# Shaping a minibinder for a dioxygenase small subunit

The target is the small subunit of 3-phenylpropionate/cinnamic acid dioxygenase from Saccharopolyspora.

Target sequence: MSTAEVRAEVEDLLAAYALGYDEGDPELIAECFTADAELSLEVGGEEPAGPFRGREAIVEMMRATARSQSDRRRHVLTNLVLQHEGDRARARCYLTLFAVADGALRAVTTGDYLTEMHRTEQGWRLTRLRIRLDLPY

Starting binder: GEERKRAIEALAERTEREAKEKGAEESPTYIIFKFQLQLFRRDPDDPDAQDAFVEVAERVLEEVKQL

Modelled complex:
């Protein structure tokens, strides 16, 4: 598989993750991760959250977090840099997070994602997601 | 209001105490609870944040009772 083809599939994977969160679709979120995946969250000036170990814990954490938020959010991922070798890939991208509530648009935070992925029979899946936010979300 | 927020903080303290007494502070649900407590404290007047936190805290307490 060429690097361009891997990039396209990884972009689709990360988009599915962001859409799954923003649209409240826990099955879509779950499909983005391997069974033993890990997720961590670091916020500047605060203690790190996680690691959340395993697909089920990751999905449960995200569902609970989305439920705690009363606004409509948009996770916008940009500036993807990808490295791959065989069935393994690493990627970094920026997050810009917007929220809409009461007819107003607000920039909530920025940050980046550091990701590790494996290619499975069902496609590329996240094995590790390290989220580093500049501000709380 | 203020009464609900005080009750939620009391629930948080109880949940932390009972999980510690049972050695459950590394369970996946407890880690989620600690994160949700941070989120509640950032926006404590939001009823959705209140409800989401209470749900996770009660889940920790239920799991701890099985230990």
């Amino acid at each position: 598989m060429s690097t361009a083809e891997v990039r396209a599939e990884v972009e689709d994977l990360l988009a599915a993750y962001a859409l799954g969160y923003d649209e409240g679709d826990p099955e879509l979120i779950a499909e983005c991760f391997t069974a033993d995946a890990e997720l961590s969250l670091e916020v500047g000036g605060e203690e790190p959250a996680g690691p959340f170990r395993g697909r089920e814990a990751i999905v449960e954490m995200m569902r609970a977090t989305a439920r705690s938020q009363s606004d409509r959010r948009r996770h916008v991922l940009t500036n993807l840099v990808l490295q791959h070798e065989g069935d393994r890939a690493r990627a970094r991208c920026y997050l810009t997070l917007f929220a809409v509530a009461d007819g107003a648009l607000r920039a909530v935070t920025t940050g980046d994602y550091l990701t590790e992925m494996h290619r499975t029979e069902q496609g590329w899946r996240l094995t590790r997601l390290r989220i580093r936010l500049d501000l709380p979300y | 209001g203020e009464e609900r927020k005080r009750a939620i903080e009391a629930l948080a303290e109880r949940t932390e105490r009972e999980a510690k007494e049972k050695g459950a502070e590394e369970s996946p649900t407890y880690i989620i609870f600690k994160f949700q407590l941070q989120l509640f404290r950032r926006d404590p007047d939001d009823p959705d944040a209140q409800d989401a936190f209470v749900e996770v805290a009660e889940r920790v307490l239920e799991e701890v009772k099985q230990l």

Every structure and binding effect here comes from computed models of the complex, with nothing measured.

## The helical face

Problem: Is I31Y+Q38N+A52Y harmful or helpful to the starting binder's complex with the target?

Solution: Harmful, the prediction says. Originally, binder Ile31 rests on target Phe52, Gln38 grazes target Glu47, and Ala52 meets target Arg67 and Ser68. The variant cannot be placed reliably, and no single mutation can be blamed.

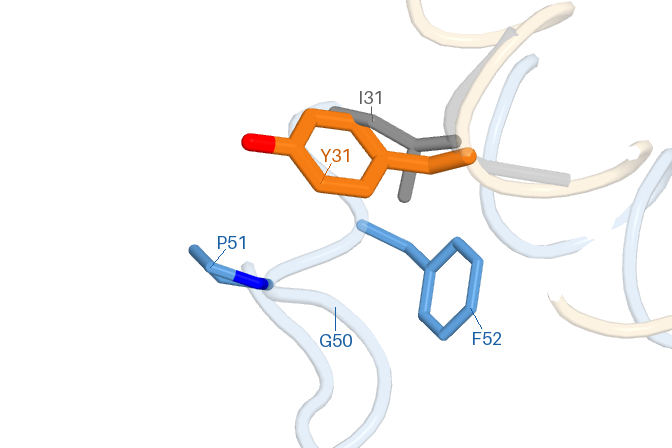
I31Y overlaid on the earlier pose, with the old side chain gray, the new one orange, and target Gly50, Pro51 and Phe52 blue. Throughout, dashed lines are the polar contacts of just the one model drawn; the text goes by what most predictions agree on, which may be fewer bonds.

Problem: If R42E went into the starting binder, would the complex be more or less stable?

Solution: Less stable, as modelled. Binder Arg42 forms a salt bridge with target Glu46 and leans on target Pro136. Glutamate leaves the docking uncertain, plausibly because like charges now face each other.

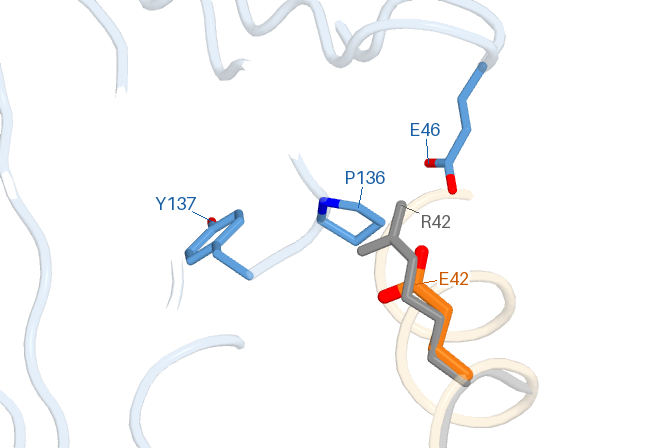
R42E overlaid on the earlier pose, near target Glu46 and Pro136.

Problem: In what direction, if any, would A52V move binding?

Solution: Upward, by prediction. In the binder's third helix, valine keeps alanine's contacts with target Arg67 and Ser68 and reaches target Ala64, probably filling a small gap. Binder Asp48 also settles against target Ser68. This becomes the best design so far, the base for the next round.

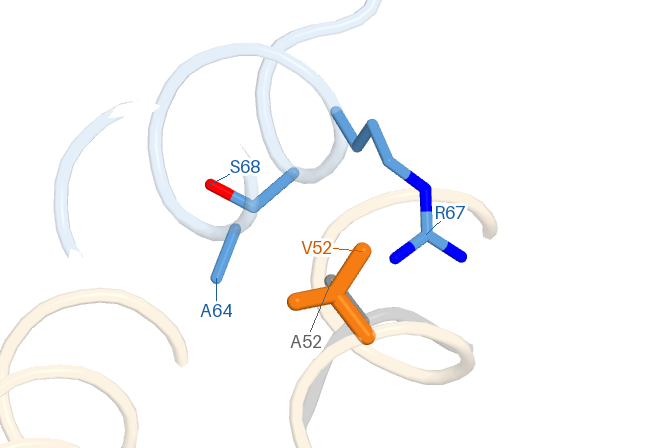
A52V beside target Ala64, Arg67 and Ser68.

Problem: Would V52Y disrupt binding?

Solution: Yes, predicted binding is badly disrupted. Valine's fit against target Ala64, Arg67 and Ser68 gives way to an unresolved arrangement. The aromatic ring is probably too bulky, and valine stays.

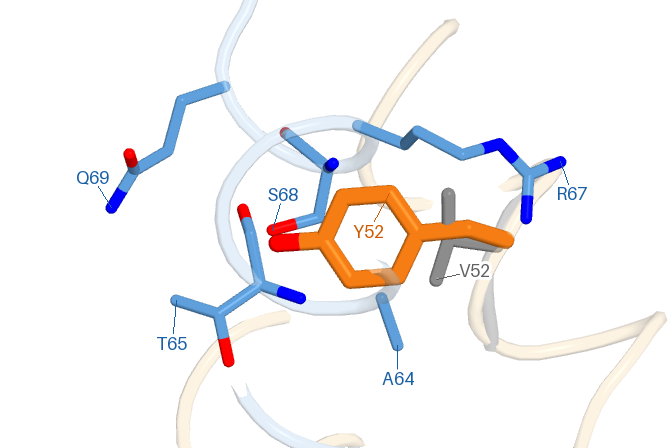
V52Y overlaid on the earlier pose, near target Ala64, Arg67 and Ser68.

## Around the binder's second helix

Problem: Is Q36L+L39Q+A49Q harmful or helpful?

Solution: Harmful in the model. Binder Leu36 still touches target Ala64 but cannot make glutamine's hydrogen bond to target Thr65. Binder Gln39 loses leucine's packing on that threonine and only brushes target Tyr137. Binder residue 49 trades a backbone hydrogen bond with target Ser68 for packing. A new bond from binder Gln38 to the target's Glu47 backbone apparently cannot compensate.

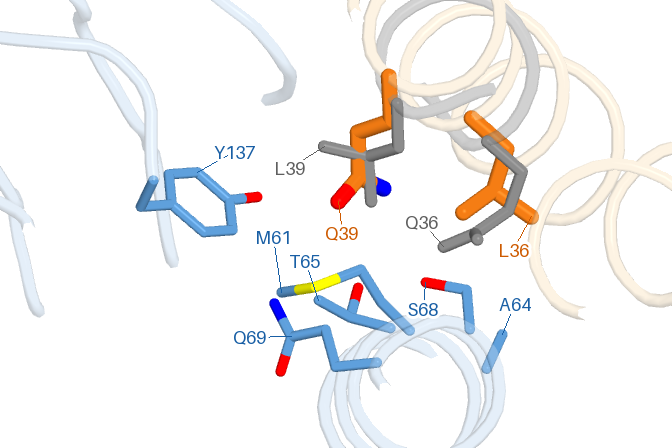
Q36L+L39Q near target Ala64, Thr65 and Tyr137.

Problem: With I31Y+F35H+L39Y, would the complex be more or less stable?

Solution: Far less stable, by prediction, with no dependable placement. Beforehand, binder Ile31 touches target Gly50 and Phe52, Leu39 meets target Thr65, and Phe35 nestles among target Leu41, Ala49, Phe52, Met61, Thr65 and Tyr137. More polar rings may suit this largely greasy patch poorly, though their effects cannot be separated.

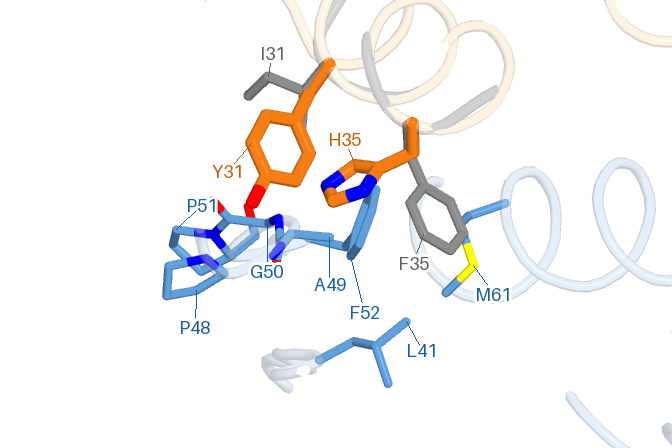
I31Y+F35H overlaid on the earlier pose, near target Leu41, Phe52 and Met61.

Problem: Which way, if any, would Q36S move binding?

Solution: Sharply downward, as computed. Binder Gln36 lies against target Ala64 and hydrogen-bonds to target Thr65. Serine yields no trustworthy arrangement and is probably too short to do either job.

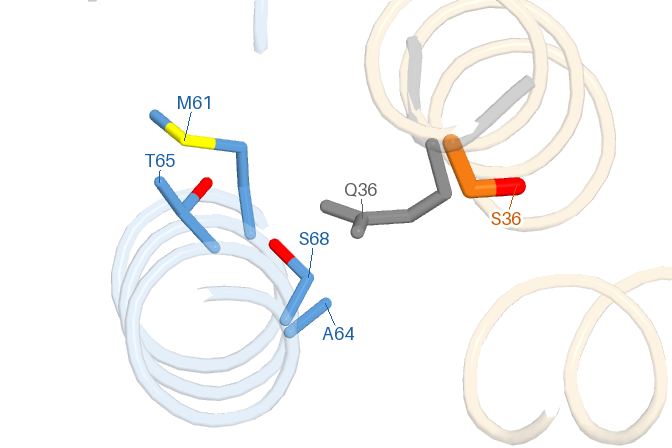
Q36S near target Ala64 and Thr65.

## The binder's loop

Problem: Would D46H disrupt binding?

Solution: Yes, modelled binding weakens. Both aspartate and histidine at this loop position hydrogen-bond to target Ser70, so the contacts do not explain the drop.

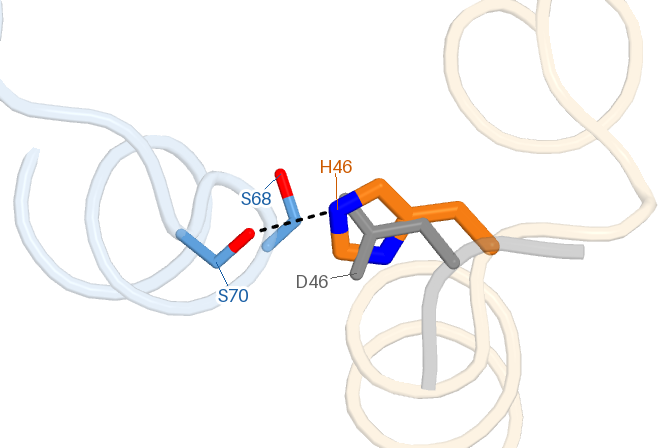
D46H beside target Ser68 and Ser70.

Problem: Is D46N harmful or helpful?

Solution: Helpful, according to the prediction. Asparagine keeps the bond to target Ser70 and adds one to the target's Ser68 backbone, while binder Asp48 gains a bond to target Ser70. The likely advantage is an amide that can donate hydrogen bonds while matching aspartate's size. D46N joins A52V in the best design so far.

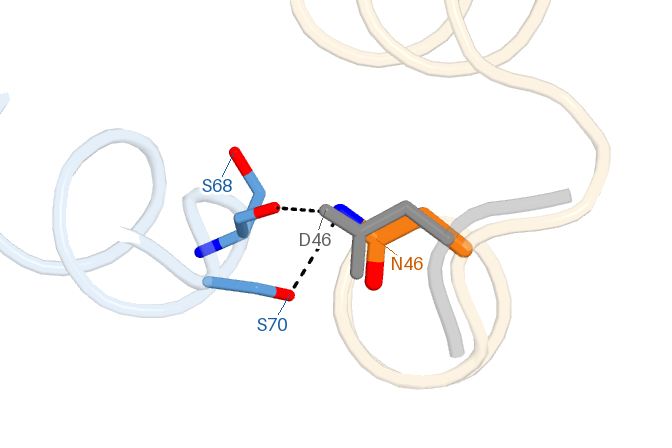
D46N beside target Ser68 and Ser70.

## Around the binder's third helix

Problem: If E55H went in, would the complex be more or less stable?

Solution: Less stable, as modelled. Binder Glu55 forms a salt bridge with target Arg67, whereas histidine lacks the negative charge and finds no lasting partner. Binder Asn46 and Asp48 also lose their hydrogen bonds to target Ser70.

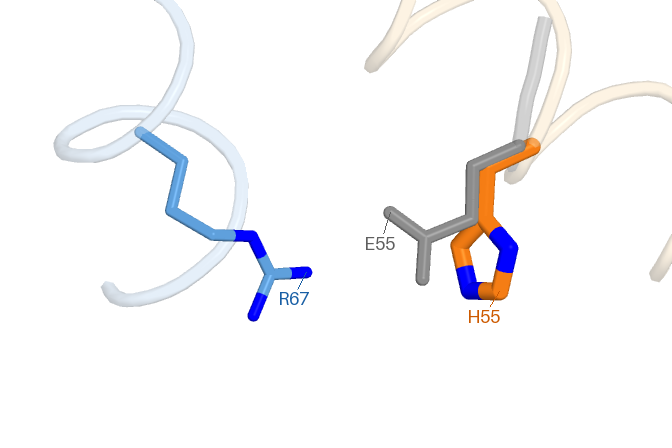
E55H beside target Arg67.

Problem: In what direction, if any, would V52K move binding?

Solution: Steeply downward, by prediction, leaving no clear binding geometry. Long, charged lysine probably fits poorly where valine meets target Ala64, Arg67 and Ser68, and the arginine may repel it.

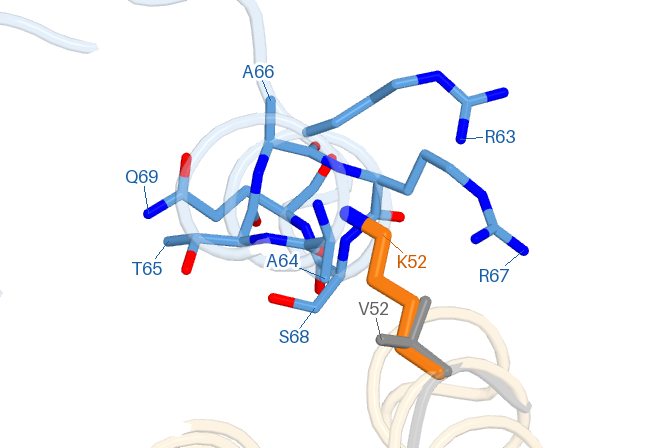
V52K overlaid on the earlier pose, near target Ala64, Arg67 and Ser68.

Problem: Would V52E disrupt binding?

Solution: Yes, severely in the model. Glutamate gains a salt bridge to target Arg63 and still touches target Ala64 and Arg67. However, it loses target Ser68, and binder Asn46 and Asp48 let go of target Ser70. A new charge pair seems a poor trade for valine's compact fit.

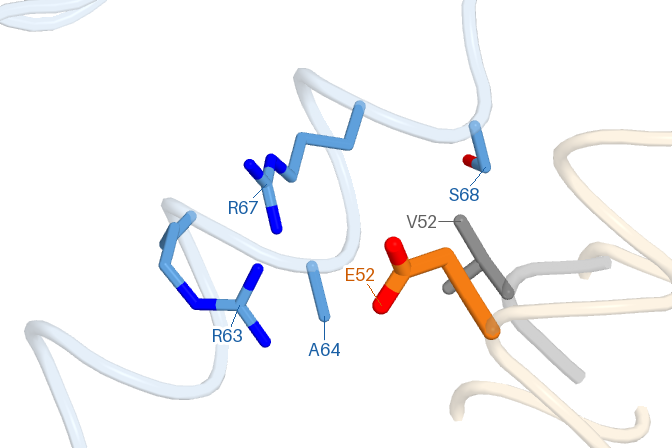
V52E among target Arg63, Ala64, Arg67 and Ser68.

Problem: Is A49Y harmful or helpful?

Solution: Very harmful, the prediction says. Binder Ala49 only skims target Ser68 in the best design so far, yet the tyrosine variant has no convincing placement. A lightly contacting position may still lack room for a ring.

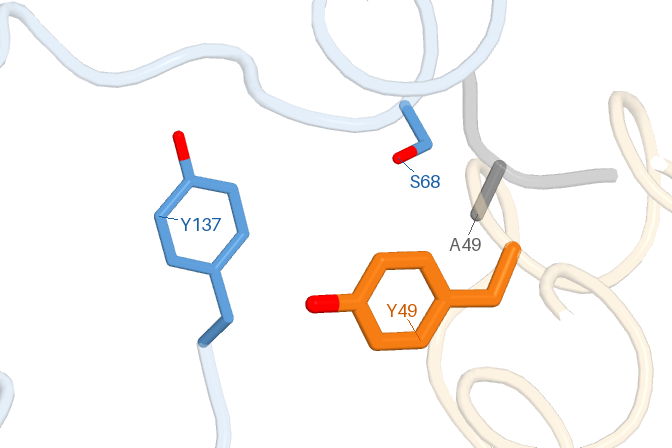
A49Y near target Ser68 and Tyr137.

Problem: With Q38D+V52I+R59M, would the complex be more or less stable?

Solution: Much less stable, as computed, and the binder sits differently. Its residue 38 loses a faint contact with target Glu47, and Ile52 keeps only target Ser68 of valine's partners. Binder Met59 gives up arginine's salt bridge to target Glu60 and lands on target Ala64, Arg67 and Ser68. Any of these mutations could contribute to the shift.

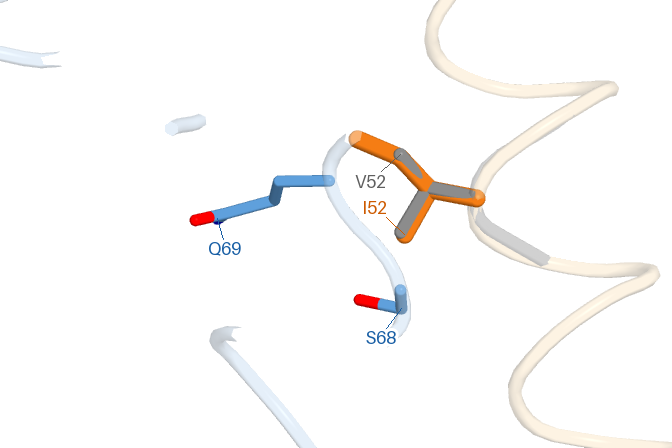
V52I near target Ser68 and Gln69, with the old binder overlaid on the new pose.

Problem: Which way, if any, would V52L move binding?

Solution: Far downward, by prediction. Leucine is hydrophobic like valine, but no reliable fit against target Ala64, Arg67 and Ser68 emerges. This suggests that the site selects for size and shape as well as greasiness.

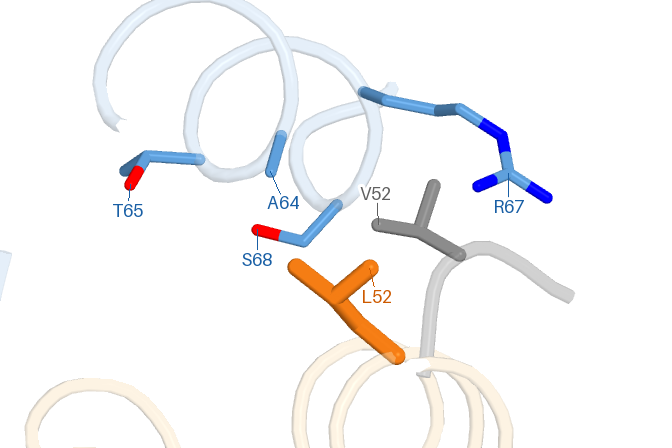
V52L near target Ala64, Arg67 and Ser68.

## Across both binding helices

Problem: Would I32L+D48N+R59K disrupt binding?

Solution: No, it enhances predicted binding. Binder Leu32 keeps isoleucine's contacts with target Phe52, Glu60 and Met61 and adds target Ala64. Binder Asn48 stays against target Ser68 but bonds to the target's Gln69 backbone instead of Ser70, while Lys59 preserves the salt bridge to target Glu60.

Nearby, binder Ala49 gains a backbone hydrogen bond with target Ser68, and Asn46 loses its bond to target Ser70. Broader packing and backbone bonding may explain the gain, but no mutation can be credited alone. All three carry forward.

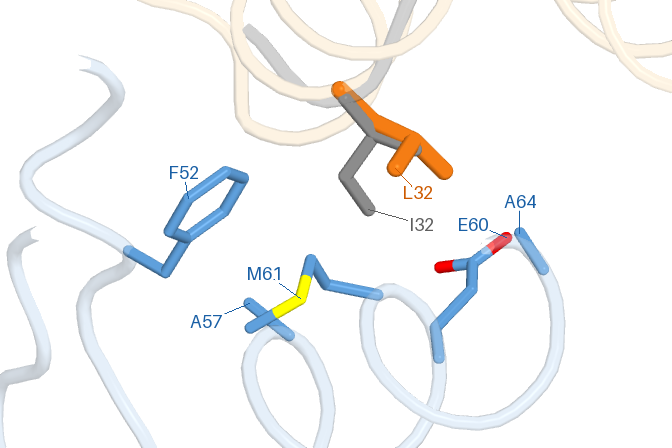
I32L among target Phe52, Glu60, Met61 and Ala64.

Problem: Is Q38R+N48A+A49Y harmful or helpful?

Solution: Strongly harmful in the model. Binder Arg38 keeps glutamine's bond to the target's Glu47 backbone and adds a salt bridge with target Glu46. Binder Ala48 and Tyr49 touch target Ser68 but lose the hydrogen bonds to the target's Gln69 and Ser68 backbones, respectively. Binder Asn46 also loses its backbone partner, and Gln36 and Leu39 stop packing against target Ala64 and Thr65. These losses seem to outweigh the new charge pair.

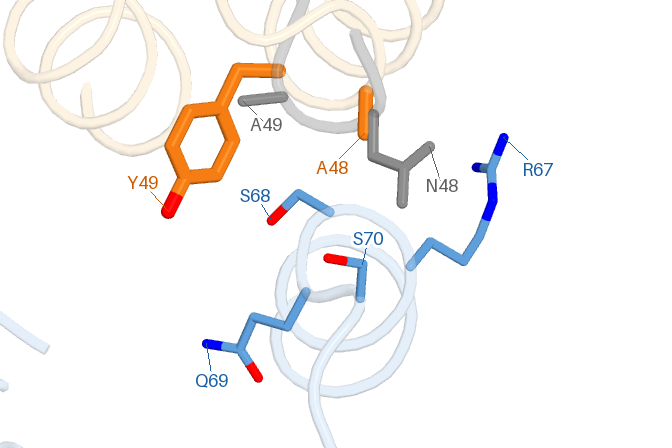
N48A+A49Y near target Ser68, Gln69 and Ser70.

## What this target wants

The best design overall carries I32L+D46N+D48N+A52V+R59K. Its interface is confidently modelled, and it is predicted to bind far better than the start.

Final binder: GEERKRAIEALAERTEREAKEKGAEESPTYILFKFQLQLFRRDPDNPNAQDVFVEVAEKVLEEVKQL

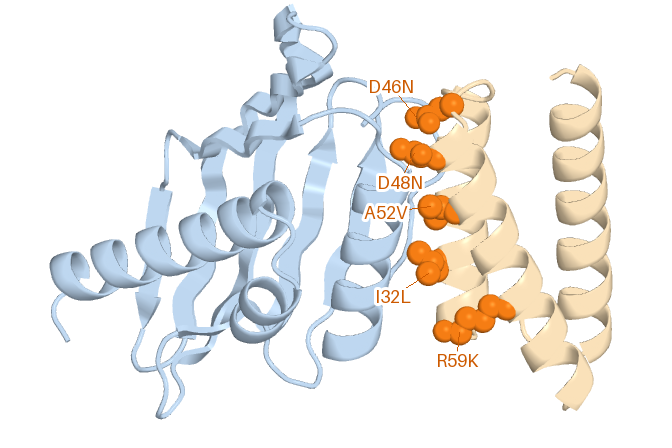
The final complex, with the target pale blue, the binder pale orange, and side chains that differ from the start as orange spheres.

The predictions favor a hydrophobic center, with binder Ile31, Leu32, Phe35 and Leu39 covering the patch around target Phe52, Met61 and Thr65. Beside it, binder Gln36 supplies both reach and a hydrogen bond. Compact valine suits binder position 52, and small alanine suits position 49.

Around that center, they favor complementary charges: binder Arg42, Glu55 and Lys59 opposite target Glu46, Arg67 and Glu60, respectively. Amides at binder positions 38, 46 and 48 provide hydrogen bonds to the target's backbone.

They disfavor longer or charged side chains at binder position 52, a bulky ring at 49, serine at 36, histidine at 46 or 55, and a reversed charge at 42. An extra salt bridge is not expected to pay off when it comes at the cost of existing packing and hydrogen bonds.